Designing a minibinder against Arabidopsis PAP11

The target is probable plastid-lipid-associated protein 11, chloroplastic (PAP11), from Arabidopsis thaliana.

Target sequence: CSIFANPAQRAKRKLLELISEEDRGLRTQKDPKKRDEIVNAIESMTVIGRSSITTDDSLSATWRLLWTTEKEQLFIIEKAGLFGTTAGDVLQVIDVNKRILNNVITFPPDGVFFVRSDIDIASPQRVNFRFNSAVLRGKNWELPLPPFGKGWFENVYMDGEIRVAKDIRGDYLIVDRAPYNWTESFV

Starting binder sequence: SPETYLEQAKELLREAIELARQAVELDRAGNYQEALDLYFLAIWKLLYALFELEEALEQETDPSRREQLERLIKELEDKIREYEERARQLRELLS

Predicted structure:
């Protein structure tokens, strides 16, 4: 009986090891060689994931940021100290049946910035999105903010643990399934 | 285009300065929660403007234009620090 790890499992493990010390991408911004290594590992995952359907019901989850090149998210994460806090979990909350995507940046203990979007499935791996609203919320207050952005992303690889995505701007996102469900609540 | 994001950043800056001016008036009147809300909104507008200007700077090649962008970025950074410090003080008063 063979116990060899299959090539897909090795590629996934390598990707996760490459991103593990990158501070969700903040360190990668300063290291083009490391970025190239991670992108190459993402291309391996893309090959593994080609022809799969990554937009079915299993896409519905609370996804937690592991790594990204998206400058807007990284900028906000890096500047959390200006608000007297640090960024906590950064989430994508997706419900395919309700056609909803919320992008969430948490600022413990009580703060959150989130963007509500509508989504539609454009292809087996592509999701279109359009922003509806954005909100900055604290313990006893809520401020609506101008929303920004629309586009698409493609989930080039997805399994029971992680999702790897590429978007219209050429940015990358790697997320895992959070062990909790995040819901918008102001109680 | 470079002029588009520069124009957007300047509008955000004007809006943030006006919000901060209103926050100062509320702060002086003892309306600390309302002032804090406006400082947060002003800071967020300045952060978005700062992001736009940093993108503009990455694409700008003219030395004179680069210097202008760098000065505006510094001004935004200074205003963000100023407003954040006051917001921090107000949070302490309200806690």
């Amino acid at each position: 009986c063979s116990i060899f790890a299959n090539p897909a499992q090795r590629a996934k493990r390598k990707l996760l090891e490459l991103i593990s010390e990158e501070d969700r991408g903040l360190r990668t911004q300063k290291d083009p060689k490391k970025r190239d290594e991670i992108v190459n590992a993402i291309e391996s995952m893309t090959v593994i994931g080609r022809s799969s359907i990554t937009t079915d019901d299993s896409l519905s989850a609370t996804w937690r940021l592991l790594w990204t090149t998206e400058k807007e998210q990284l900028f906000i994460i890096e500047k959390a100290g200006l608000f007297g806090t640090t960024a906590g979990d950064v989430l994508q909350v997706i419900d395919v049946n309700k056609r909803i995507l919320n992008n969430v940046i948490t600022f413990p203990p009580d703060g959150v910035f989130f963007v509500r979007s509508d989504i539609d499935i454009a292809s087996p791996q592509r999701v279109n999105f359009r922003f509806n609203s954005a909100v900055l919320r604290g313990k006893n207050w809520e401020l609506p903010l101008p929303p920004f952005g629309k586009g698409w992303f493609e989930n080039v690889y997805m399994d029971g643990e992680i999702r790897v995505a590429k978007d219209i701007r050429g940015d990358y996102l790697i997320v895992d399934r959070a062990p909790y469900n995040w819901t918008e609540s102001f109680v | 285009s470079p002029e588009t994001y520069l124009e957007q950043a300047k509008e955000l800056l004007r809006e943030a300065i006006e919000l901060a001016r209103q926050a100062v008036e509320l702060d002086r009147a003892g309306n600390y929660q309302e002032a804090l809300d406006l400082y947060f909104l002003a800071i967020w507008k300045l952060l978005y403007a700062l992001f736009e200007l940093e993108e503009a700077l990455e694409q700008e090649t003219d030395p004179s234009r680069r210097e202008q962008l760098e000065r505006l970025i510094k001004e935004l950074e200074d205003k963000i620090r100023e407003y954040e410090e006051r917001a921090r003080q107000l949070r302490e008063l309200l806690s």

All structures and effects on binding described here are computer predictions, not measurements.

Step 1. What does L41Q+Y48R+E55L+R81L+E84F do to the starting binder? Its L41, Y48 and E84 touch target L143, F148 and L82, respectively. Binder E55 forms a salt bridge with target K71, and binder R81 has no steady partner.

Result: Predicted affinity is far higher, and this becomes the running best. The binder shifts, and its F84 rests against target F83. Binder Q41 and R48 lack steady contacts, while L55 and L81 only graze target K71 and L82. Pairing aromatic rings at target F83 may help, but no mutation can be credited alone.

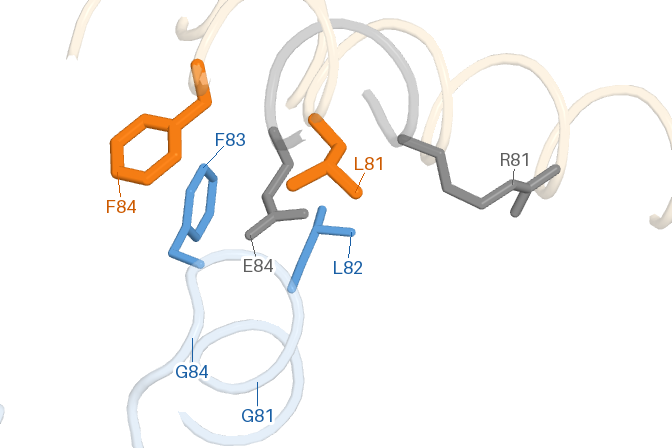
Binder mutations E84F+R81L near target L82 and F83, with old side chains gray, new ones orange and target residues blue. In every panel, a dashed line is a polar contact in that particular model; a bond that most other predictions lack is treated as absent in the text.

Step 2. Binder F51 lies against target K71, E72 and F75, and binder R91 against target W141. How does F51W+R91E fare?

Result: The pair is predicted to impair binding severely and is dropped. Binder E91 gains a hydrogen bond to target W141, but binder W51 loses target F75, and binder L47 loses target F83. The larger ring at position 51 may fit this target helix poorly.

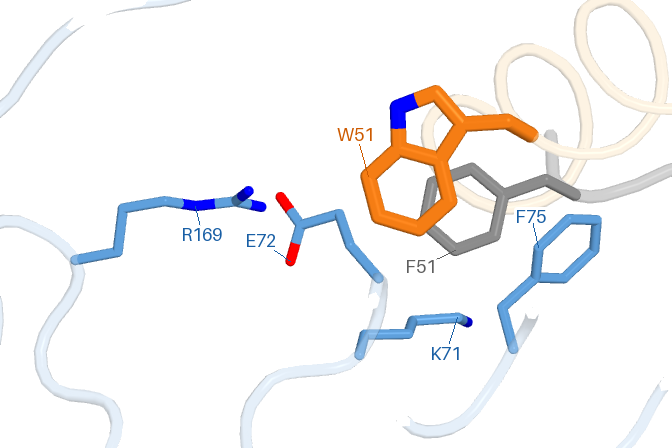
Binder mutation F51W with target K71, E72 and F75.

Step 3. What happens with F84R alone, which replaces the binder ring touching target F83?

Result: It is expected to reduce affinity, so F84 stays. Binder R84 touches target L82 and F83 and hydrogen-bonds to the L82 backbone, while binder I80 loses target F83. The hydrogen bond probably does not repay the cost of placing a charge against nonpolar side chains.

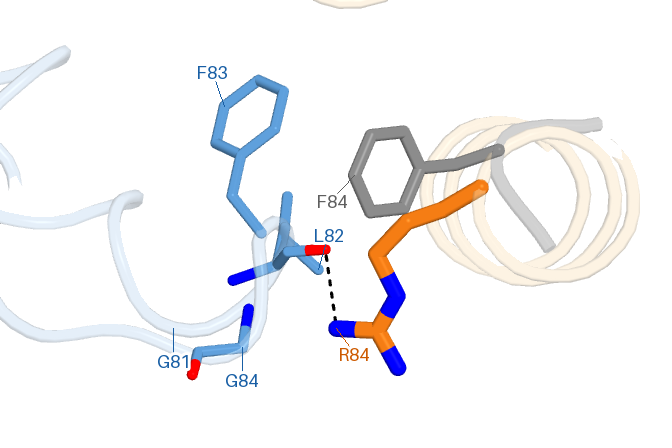
Binder mutation F84R with target L82 and F83.

Step 4. Binder R48 has no steady partner, and binder F84 meets target F83. What follows from R48M+F84L?

Result: Predicted affinity is much lower, and the running best stands. Binder M48 finds no partner either. Binder L84 still reaches target F83, but binder L47 and I80 no longer do, suggesting that leucine supports this cluster less well than phenylalanine. Its effect is not isolated, however.

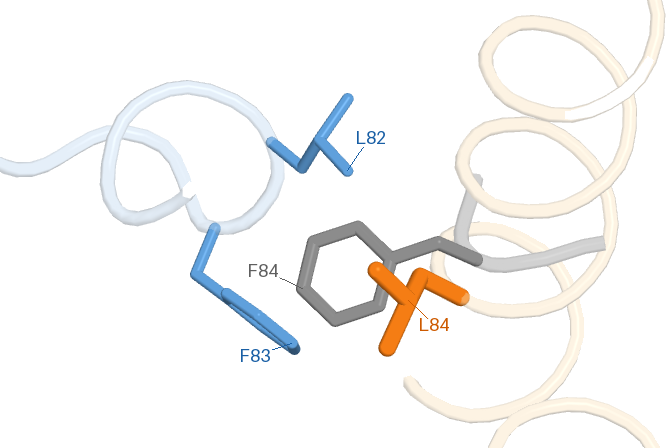
Binder mutation F84L with target L82 and F83.

Step 5. What about L47F+R91E, where binder L47 touches target F83 and binder R91 touches target W141?

Result: These mutations are predicted to stabilize the complex greatly, and both are kept. Binder F47 spans target F75, I76, K79 and F83, apparently filling space that leucine left open. Binder E91 hydrogen-bonds to target W141 and the backbone of target N140. Since step 2 also includes R91E, the contrast points to phenylalanine being preferred at binder position 47, 51 or both.

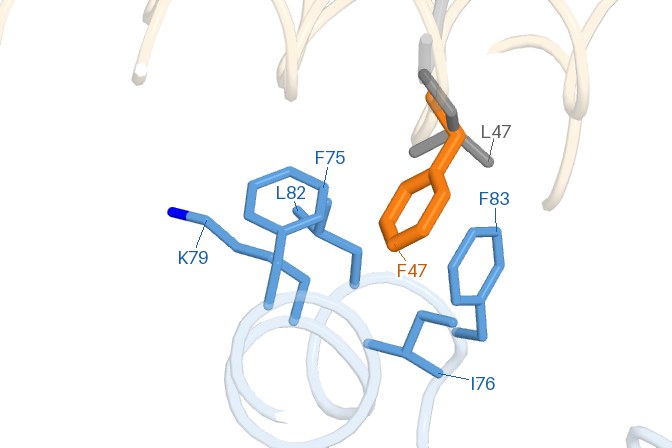
Binder mutation L47F with target F75, I76, K79 and F83.

Step 6. Binder L50, L81 and F84 touch target F75, L82 and F83, respectively. Binder E91 bonds to target N140 and W141, and binder S95 brushes that N140. How does L50Q+L81Y+F84V+E91W+S95Y compare with the running best?

Result: The set is predicted to impair binding and is discarded. Binder Q50 and V84 keep their partners, Y81 barely reaches target L82, and binder Y95 has no steady contact. Binder W91 stays beside target N140 and W141 without the hydrogen bonds. That loss could contribute, as could less nonpolar surface at positions 50 and 84.

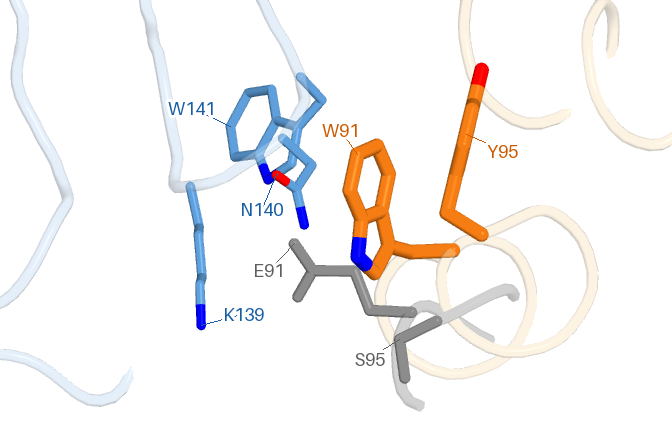
Binder mutations E91W+S95Y with target K139, N140 and W141.

Step 7. What is the effect of F47L+I80V+F84W+E91M+S95Q? Binder F47 contacts target F75, I76, K79 and F83, sharing the last with binder I80 and F84. Binder E91 and S95 still sit at the target loop around N140.

Result: A large drop in affinity is expected, so the running best is unchanged. Binder L47 lacks the contacts with target I76 and K79, and binder M91 touches target W141 without hydrogen bonding. Binder V80 and W84 stay on target F83, while binder Q95 has no partner. Undoing the contacts gained in step 5 is a plausible cause.

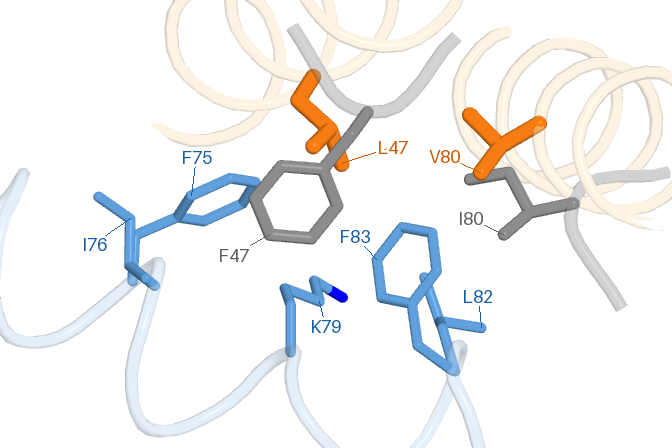
Binder mutations F47L+I80V with target F75, I76, K79 and F83.

Step 8. Binder I17, L26, D37 and L93 make no lasting target contact, while binder L81 leans on target L82. What does I17K+L26E+D37L+L81R+L93K do?

Result: Predicted affinity is slightly higher, and the set is carried forward. Binder L37 grazes target W141, E142 and L143, and binder R81 keeps target L82. Binder L36 now meets target W141, and binder E91 bonds to the backbone of target K139. The small gain may come from these contacts or from placing charges on positions away from the interface.

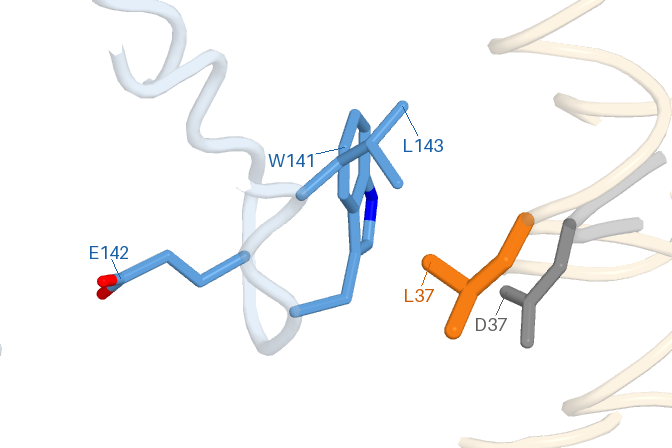
Binder mutation D37L with target W141, E142 and L143.

Step 9. How does F84L+E91Y fare, given that binder F84 touches target F83 and binder E91 hydrogen-bonds to target K139 and W141?

Result: The pair is predicted to destabilize the complex and is set aside. Binder L84 keeps target F83, and binder Y91 bonds to target N140 instead of glutamate's partners. Binder L36, Q41 and I80 lose target W141, L143 and F83, respectively. Tyrosine may fit the loop less well, though F84L could also be responsible.

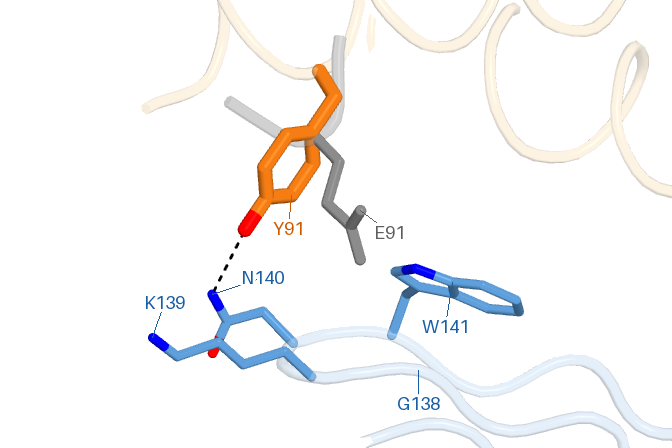
Binder mutation E91Y with target K139, N140 and W141.

Step 10. Binder R48 and R88 have no steady partners, and binder F84 rests on target F83. What comes of R48W+F84M+R88Y?

Result: The combination is predicted to improve binding and becomes the running best. Binder W48 lies against target E72 and I76. Binder M84 and Y88 both touch target F83, with the tyrosine hydrogen-bonding to its backbone, although binder I80 loses that residue. The new rings probably help by bringing idle positions into the interface.

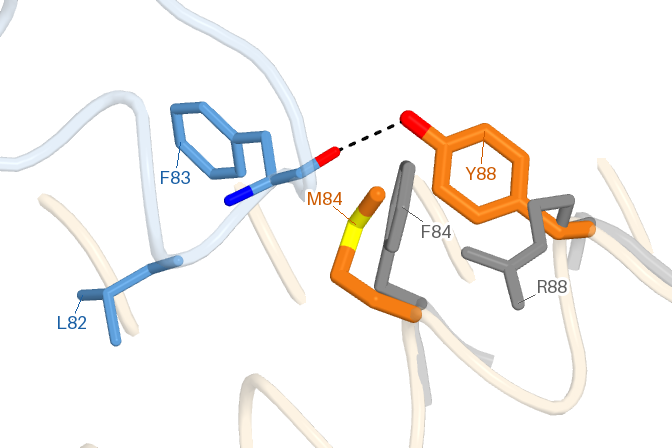
Binder mutations F84M+R88Y with target L82 and F83.

Step 11. What if W48Y+M84L+Y88R replaces binder W48, on target E72 and I76, and binder M84 and Y88, on target F83?

Result: Predicted affinity is lower, and the mutations are not kept. Binder Y48 hydrogen-bonds to target E72 but misses target I76. Binder L84 stays on target F83, while binder R88 keeps the backbone bond without the packing. Salt bridges from binder E54 and E77 to target K79 also disappear. Hydrogen bonds alone seem a poor substitute for the lost ring contacts.

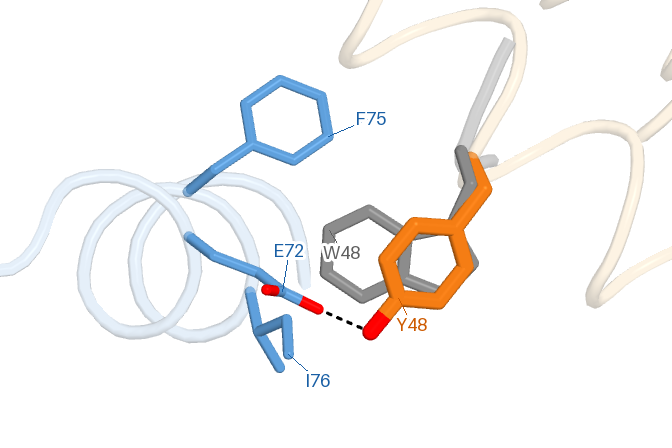
Binder mutation W48Y with target E72, F75 and I76.

Step 12. Binder V24 and L38 have no steady target contact, whereas binder W48 meets target E72 and I76. What does V24K+L38K+W48M change?

Result: It is expected to reduce affinity, and the running best holds. None of the new side chains engages the target steadily. Losing the tryptophan contacts is the simplest explanation, though the lysines might also disturb the binder's own fold.

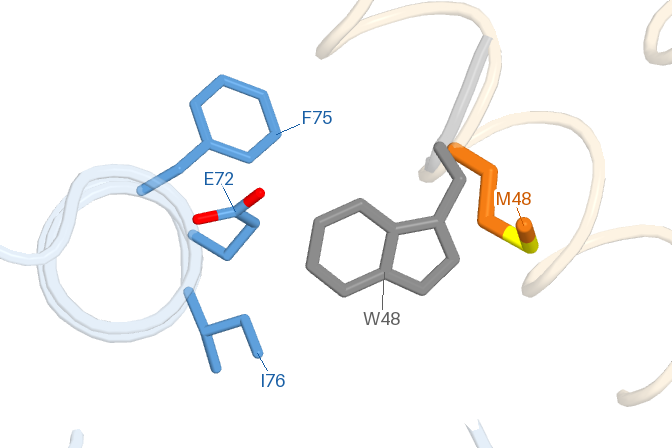
Binder mutation W48M with target E72, F75 and I76.

Step 13. With binder W48 still on target E72 and I76, and binder M84 and Y88 on target F83, how does W48M+M84L+Y88R do?

Result: This variant is predicted to destabilize the complex and is dropped. Binder M48 has no steady partner, and binder E54 loses target F75. Binder L84 touches target F83, but binder R88 only bonds to its backbone. Reduced packing at positions 48 and 88 is a likely reason.

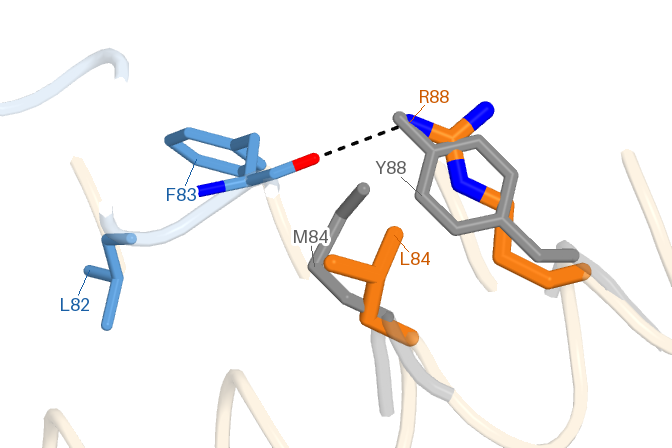
Binder mutations M84L+Y88R with target L82 and F83.

Step 14. Starting from those same contacts, including the hydrogen bond from binder Y88 to the target F83 backbone, what does W48R+M84L+Y88W do?

Result: Predicted affinity falls, leaving the running best in place. Binder R48 merely brushes target F148. Binder L84 and W88 touch target F83, but the backbone bond is gone. Tyrosine may suit position 88 because it offers both a ring and a well-placed hydroxyl, although the accompanying mutations could also explain the outcome.

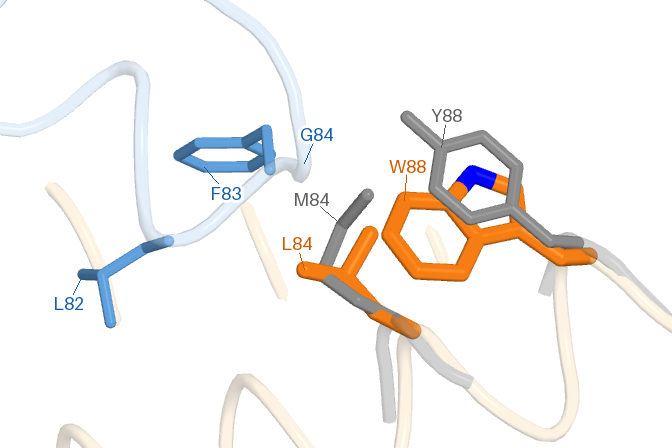
Binder mutations M84L+Y88W with target L82, F83 and G84.

The overall best is the design from step 10, which builds on steps 1, 5 and 8. Its predicted affinity is far higher than that of the starting binder, and its interface is modelled with confidence.

Final binder sequence: SPETYLEQAKELLREAKELARQAVEEDRAGNYQEALLLYFQAIWKLFWALFELELALEQETDPSRREQLERLIKELEDKIREYMERAYQLEEKLS

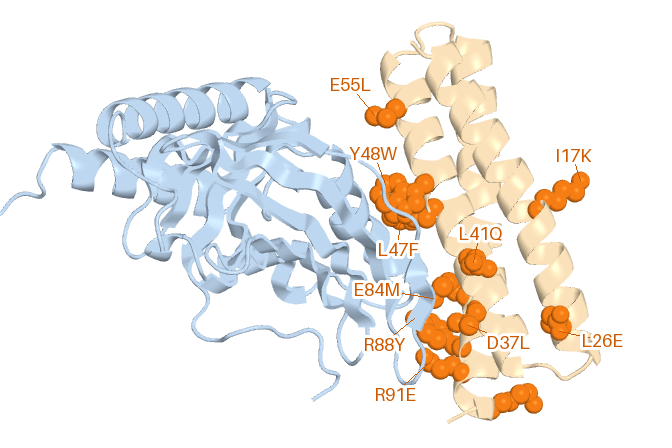
The final complex, with the target pale blue, the binder pale orange and side chains that differ from the start as orange spheres.

The predictions favor an aromatic face on the binder's second helix. Binder F47, W48 and F51, alongside L50, cover the target's helical surface around E72, F75 and I76. Binder W44, which is never varied, meets target strand residues F113, L136 and L145, and binder L36, L37 and F40 gather around target W141.

On the third helix, the predictions favor methionine or phenylalanine at binder position 84 and tyrosine at 88, both against target F83. They also favor glutamate at 91, hydrogen-bonded to target W141 and the neighboring loop backbone. Binder E54, E58 and E77 add salt bridges to target K71 or K79, though their importance is untested.

The choices that appear best avoided are arginine at binder position 84, leucine in place of F47, tryptophan at 51, and replacements for W48, Y88 or E91 that give up packing or hydrogen bonds. Leucine at 84 also appears only in variants with lower predicted affinity. Only F84R is tested alone, so the other preferences are inferred from mutations made together.